Designing a minibinder for a bacterial histidine kinase

How does a small protein grip a surface that is both oily and charged? This site on a bacterial histidine kinase mixes leucine, isoleucine and proline with lysine, arginine, aspartate and the exposed backbone of a loop. Covering nonpolar groups is generally favourable, but polar groups stripped of water need new partners.

The target sequence is: MATILIVEDNEKNMKLVRDILQHDGHVTLEATTGGEGLRLVAAARPDLVLLDIQLPDMDGIAVLRGIRANPALDATPVLAVSASVMPDERLKVVDSGFDALITKPIQLRQFRETVRRFLHKGRDRTDGTDSQDPPPHTP

The starting binder, 66 residues long, is: PSLQTRMMPYIFYLIEEIEGSSDKAERQMYIDKLERAIKAFKALFPDDSHLDWYYQQLRIFKVQNQ

Computed backbone of the complex, before any changes:
Amino acid sequence: MATILIVEDNEKNMKLVRDILQHDGHVTLEATTGGEGLRLVAAARPDLVLLDIQLPDMDGIAVLRGIRANPALDATPVLAVSASVMPDERLKVVDSGFDALITKPIQLRQFRETVRRFLHKGRDRTDGTDSQDPPPHTP
Amino acid sequence: PSLQTRMMPYIFYLIEEIEGSSDKAERQMYIDKLERAIKAFKALFPDDSHLDWYYQQLRIFKVQNQ
Repeated sequence: MATILIVEDNEKNMKLVRDILQHDGHVTLEATTGGEGLRLVAAARPDLVLLDIQLPDMDGIAVLRGIRANPALDATPVLAVSASVMPDERLKVVDSGFDALITKPIQLRQFRETVRRFLHKGRDRTDGTDSQDPPPHTP
Repeated sequence: PSLQTRMMPYIFYLIEEIEGSSDKAERQMYIDKLERAIKAFKALFPDDSHLDWYYQQLRIFKVQNQ
């Protein structure tokens, strides 16, 4: 059982993610704006953040930057959620320091496995740099 | 727990079986079961907010298993 912050402006998407996570026995905190998300992450110190990068008030990357600027949240995994499958959007997410990317529509098995992995390991790897991800370097 | 609440875990189970199966015939069997389950759920709970996602999953699985 963990506490997971969901930052998502779409009511149907929020309910789907809530119901999946609560079925798995987690407690959910929910924000519909980036600003609300920043307030809740600081106040509640959740075990993991699911962050939609397309929010009505701010860029999800800006929310990530706000989280990373707080040393008390350094261990908190932040997973990006995006409808975009374009290669340039995916690269931008990886380069920004999210711990993982989850694409919409949610693939149930992969989603649950990814959440479980980061809850068990926390931020075993910082800023999305993983030995199995492409390293940020010039070939 | 209500019938609506109990049907969600079954639909989730079917979705995960499809996602985890490497056998085309086995996947088709679970896709057929999923379609019947979603139709039964829609007939009982036409306003449930998960219906759009359920049908989106079904459409994706049907295309992937062609």

All structures and binding outcomes here are computed, and none has been checked by experiment. Each design mutates the baseline, the best binder so far. Mutations are always in the binder, and target residues are marked as such.

Binder E19, in helix 1, lies against target Q107, L108 and R109 and hydrogen-bonds to the backbone of the latter two. G20 grazes target R109, and I60, in helix 3, grazes target P105. Do E19K, G20A and I60R improve affinity?

Prediction: No, affinity drops sharply, and no reliable complex emerges. Lysine cannot accept hydrogen bonds as glutamate does, a plausible cause, though the other mutations may contribute.

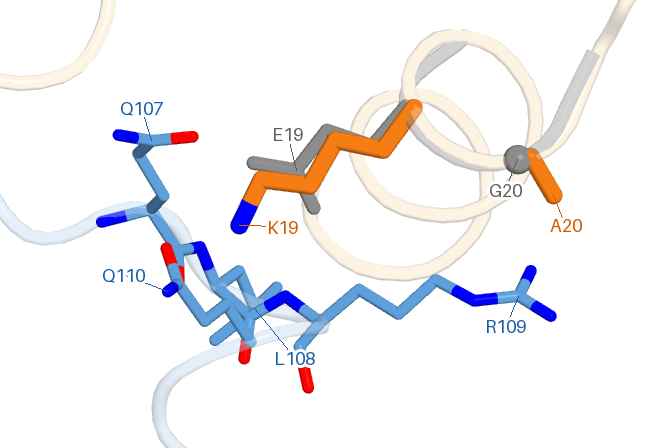
E19K and G20A are overlaid on the baseline pose near target Q107, L108, R109 and Q110, with old side chains gray, new ones orange and target residues blue. Only one of the repeated predictions is pictured each time, with dashes for its possible hydrogen bonds; a bond that most other predictions lack is treated as absent in the text.

Binder I15, in helix 1, rests on target L108. Does I15R improve binding?

Prediction: No, it makes binding much worse, and the binder's placement becomes uncertain. Arginine probably brings a charge where the leucine needs a nonpolar neighbour.

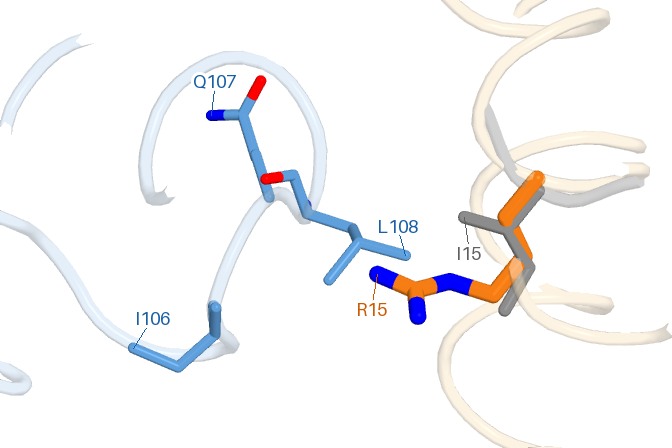
I15R is overlaid on the baseline pose near target I106, Q107 and L108.

Binder E16, in helix 1, contacts target L108 and R109 and forms a salt bridge with target R112. In helix 3, D52 pairs with target K12 and Q56 leans on target P105. Is the design with E16A, D52S and Q56F an improvement over the baseline?

Prediction: No, it is a large step backward, with no dependable binding mode. Removing both acids likely costs their salt bridges, but no single mutation can be blamed.

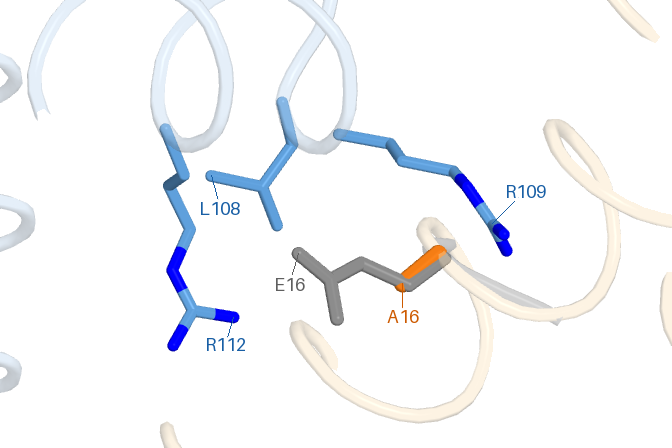
E16A is overlaid on the baseline pose near target L108, R109 and R112.

Binder E19 holds the backbone of target L108 and R109. What does E19M alone do to complex formation?

Prediction: Complex formation is strongly disfavoured, and no convincing pose remains. Methionine has a similar reach but no carboxylate, suggesting that packing cannot replace glutamate's hydrogen bonds and charge.

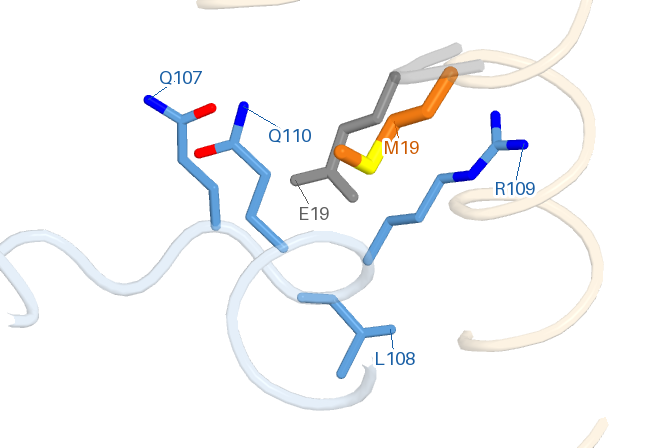
E19M is shown with target Q107, L108, R109 and Q110.

Binder M8, in helix 1, only brushes target D19 and H23. Does M8Q tighten or loosen the modelled complex?

Prediction: Neither; it fares about the same, so M8 stays. Glutamine settles against target D19, but this apparently peripheral contact brings no clear gain.

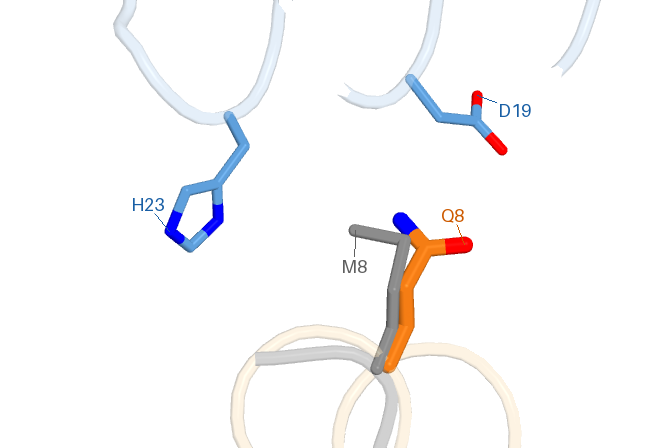
M8Q is shown with target D19 and H23.

Along helix 1, binder P9 meets target H23, F12 covers target I20 and L108, and E19 bonds to the target backbone. Can you tell whether P9A, F12Y and E19R improve affinity?

Prediction: Affinity falls steeply, and the binder cannot be placed reliably. Losing E19 may be enough, so this says little about the other two mutations.

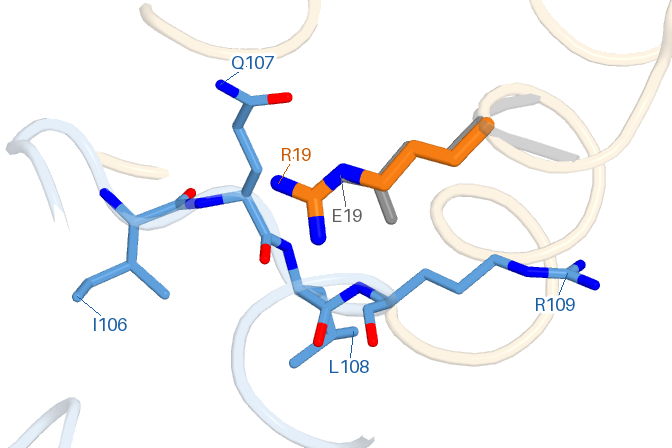
E19R is overlaid on the baseline pose near target I106, Q107, L108 and R109.

Binder E16 pairs with target R112. In helix 3, W53 covers target L16, and both W53 and Q57 hydrogen-bond to the backbone of target I106. Do E16M, W53I and Q57Y improve binding?

Prediction: No, binding is far worse, with no well-defined complex. Methionine cannot form the salt bridge and isoleucine lacks tryptophan's ring NH, so both helices may lose their hold.

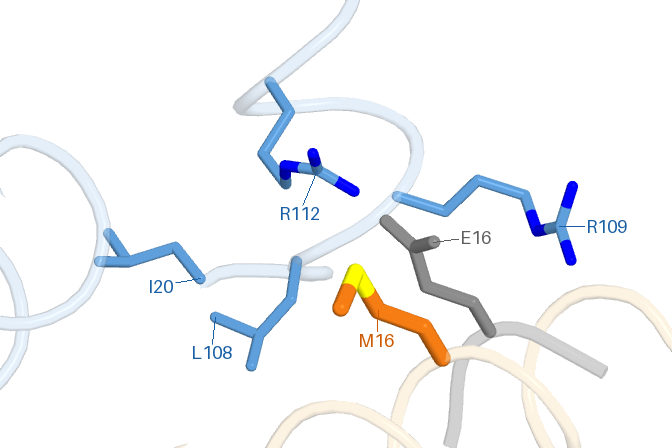
E16M is shown with target I20, L108, R109 and R112.

Binder M8 skims target D19 and H23, while E19 reaches the backbone of target L108 and R109. Does the design with M8H and E19D beat the baseline?

Prediction: No, it is a major setback, and the pose is uncertain. Aspartate keeps the charge but is one carbon shorter, so reach probably matters, although M8H could share the blame.

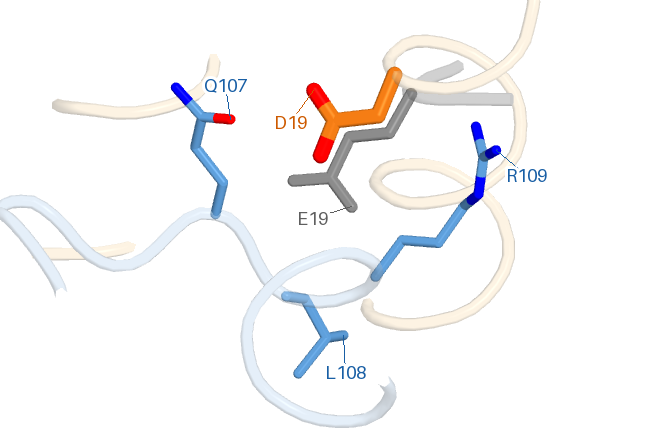
E19D is shown with target Q107, L108 and R109.

Binder E16 and D52 form salt bridges with target R112 and K12, respectively. How do E16R and D52E affect complex formation?

Prediction: It is heavily disfavoured, and no trustworthy arrangement appears. Repulsion between the new arginine and the target's arginines seems likely, though the longer acid at position 52 is not tested alone.

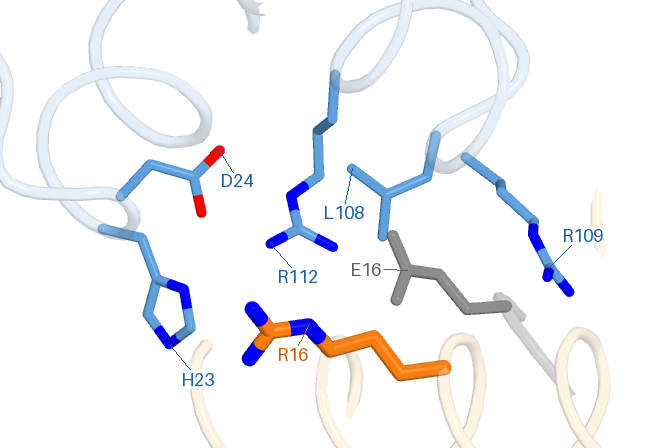
E16R is shown with target H23, D24, L108, R109 and R112.

Binder P9 sits within helix 1, against target H23. Does P9Y tighten or loosen the modelled complex?

Prediction: It tightens the complex, and P9Y enters the baseline. Tyrosine contacts the same histidine, perhaps offering it a broader surface. Replacing proline, which lacks a backbone NH, may also steady the helix.

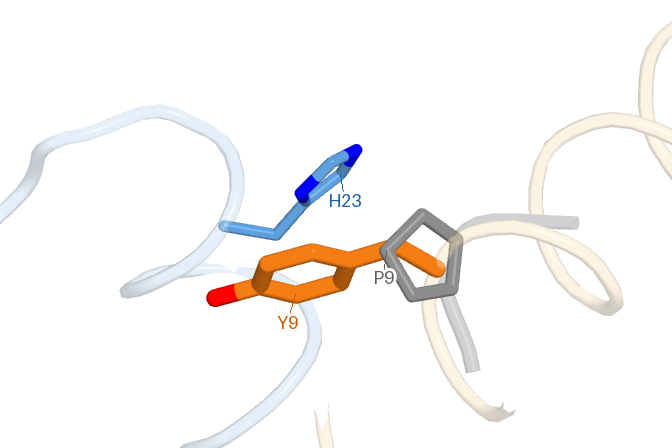
P9Y is shown with target H23.

Binder I15 and E16 both press on target L108, E16 also engages target R109 and R112, and I60 brushes target P105. Do I15A, E16S and I60T improve affinity?

Prediction: No, affinity drops greatly. A15 and S16 make only glancing contact with those partners, and T60 grazes target Q107. F12 gains contact with target D19, but the salt bridges to target R112 and K12 disappear. The smaller side chains probably leave the interface underfilled.

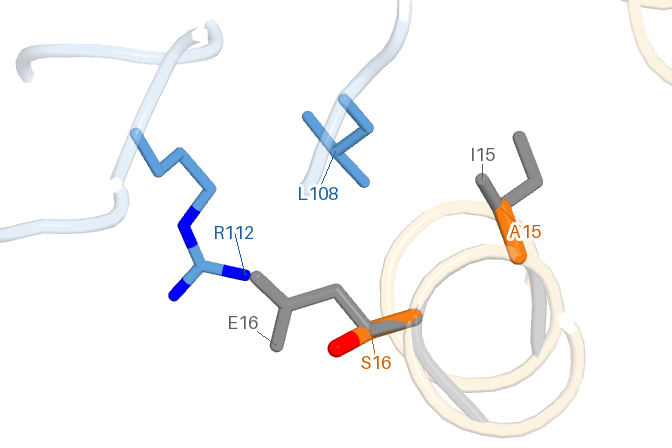
E16S and I15A are shown near target L108 and R112, with the baseline overlaid on the new pose.

Binder F12 now nestles among target I20, H23 and L108. G20 skims target R109, and S21, in a loop, has no lasting target contact. Do F12M, G20E and S21M improve binding?

Prediction: No, they make it much worse, leaving the pose unresolved. Loss of the aromatic ring is a reasonable suspect, but its effect is not isolated.

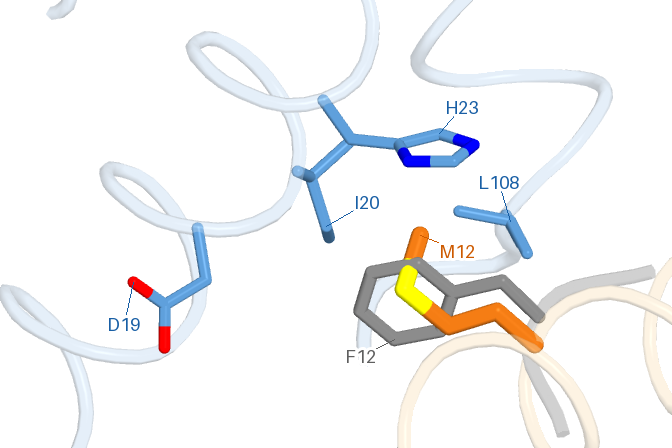
F12M is shown with target D19, I20, H23 and L108.

Binder Y9 rests on target H23, and E19 still bonds to the backbone of target L108 and R109. Is the design with Y9F and E19Y an improvement?

Prediction: No, it falls far behind, without a credible pose. Y9F removes only a hydroxyl, so exchanging the carboxylate of E19 for a bulky ring is the likelier cause.

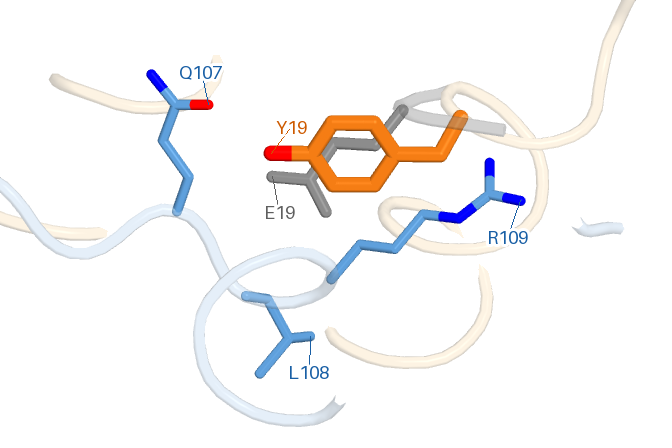
E19Y is shown with target Q107, L108 and R109.

Binder P1, at the chain's tip, and Q4, in helix 1, make no persistent target contact, while Q57 bonds to the backbone of target I106. What do P1M, Q4R and Q57M do to complex formation?

Prediction: It is favoured, and all three join the baseline. M57 trades the hydrogen bond for contact with target P105. R4 forms a salt bridge with target D19 but approaches the like-charged target K15, and M1 stays unengaged. The nonpolar contact or the salt bridge could explain the gain.

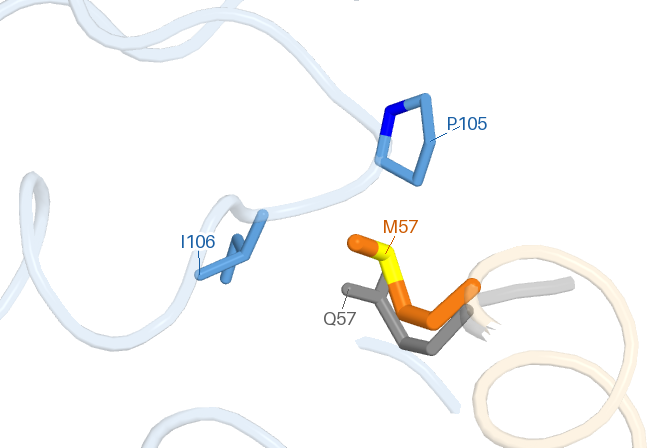
Q57M is shown with target P105 and I106.

Binder H50, in helix 3, touches target K15, L16 and D19, hydrogen-bonding to that aspartate. K42, in helix 2, lies off the interface. Do K42D and H50N tighten or loosen the modelled complex?

Prediction: They tighten it, and both are carried forward. N50 keeps the hydrogen bond and the contact with target L16, while D42 remains unengaged. R4 loses both its salt bridge and its closeness to target K15. These contacts do not clearly explain the gain.

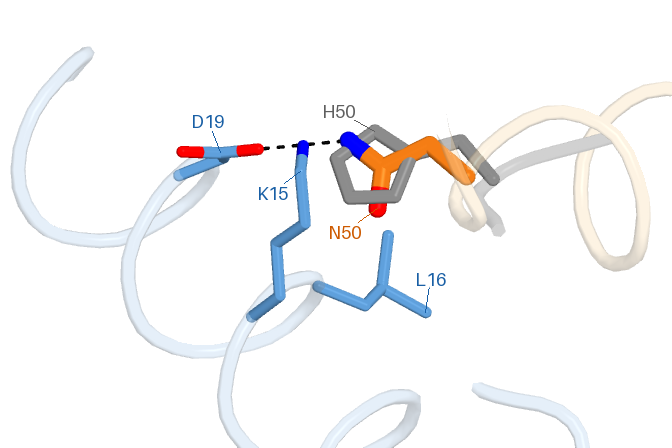
H50N is shown with target K15, L16 and D19.

Binder Y9 meets target H23, I15 meets target L108, and E16 pairs with target R112. Would Y9L, I15W and E16W improve affinity?

Prediction: No, affinity plunges, and no reliable placement is found. Two tryptophans may crowd target L108, and E16W also removes the salt bridge's acid.

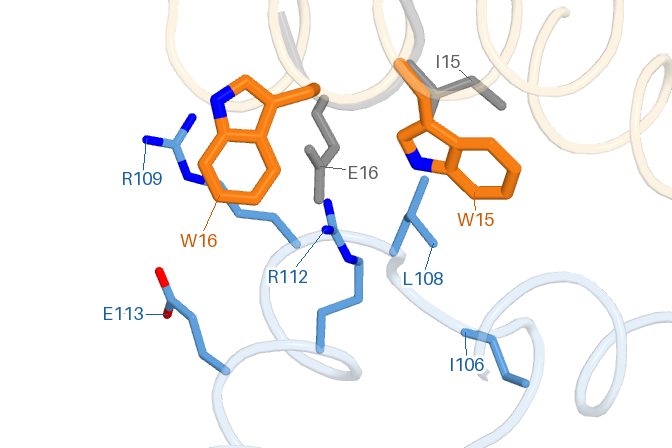
E16W and I15W are overlaid on the baseline pose near target I106, L108, R109, R112 and E113.

Binder E16 lies along target L108, R109 and R112, while N50 touches target L16 and bonds to target D19. Do E16D and N50S improve binding?

Prediction: No, binding is far worse. D16 forms salt bridges with target R109 and R112 and a backbone hydrogen bond with the former, but no longer lies against target L108. S50 loses the hydrogen bond and merely grazes target K15 and D19, while R4 again pairs with target D19 near target K15. Added salt bridges apparently cannot offset the poorer fit, though either mutation could be responsible.

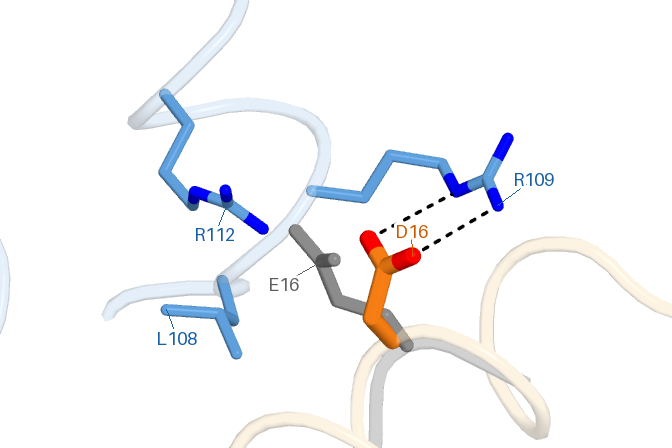
E16D is shown with target L108, R109 and R112.

The best design overall carries P1M, Q4R, P9Y, K42D, H50N and Q57M. It has a confidently modelled interface and is predicted to bind far better than the start.

Its sequence is: MSLRTRMMYYIFYLIEEIEGSSDKAERQMYIDKLERAIKAFDALFPDDSNLDWYYQMLRIFKVQNQ

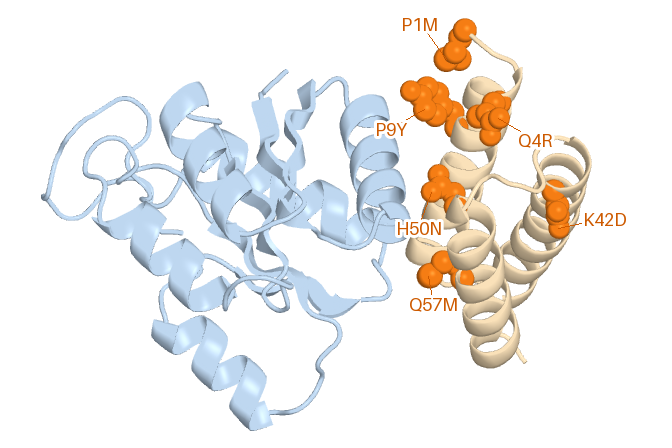
The final complex shows the target in pale blue and the binder in pale orange, with side chains that differ from the start as orange spheres.

What does this target want from a binder? On helix 1, the predictions favour glutamate at position 19, bonding to the backbone of target L108 and R109, and a nonpolar side chain such as isoleucine at 15, against target L108. Single mutations support both. They also favour tyrosine over proline at 9, beside target H23. Glutamate at 16, pairing with target R112, and phenylalanine at 12, covering target I20 and L108, look important too, though that evidence comes from combined mutations.

On helix 3, the best model has N50 bonding to target D19, D52 pairing with target K12, and Q56 and M57 against target P105. W53 covers target L16 and L108 while bonding to the backbone of target I106. Nearby, loop residue D48 pairs with target K15. None of these positions is tested alone.

The predictions argue against positive charge at binder positions 15, 16 and 19, against much smaller or bulkier side chains around target L108, and against assuming that aspartate can replace glutamate. They favour close nonpolar packing flanked by acids long enough to fit their partners.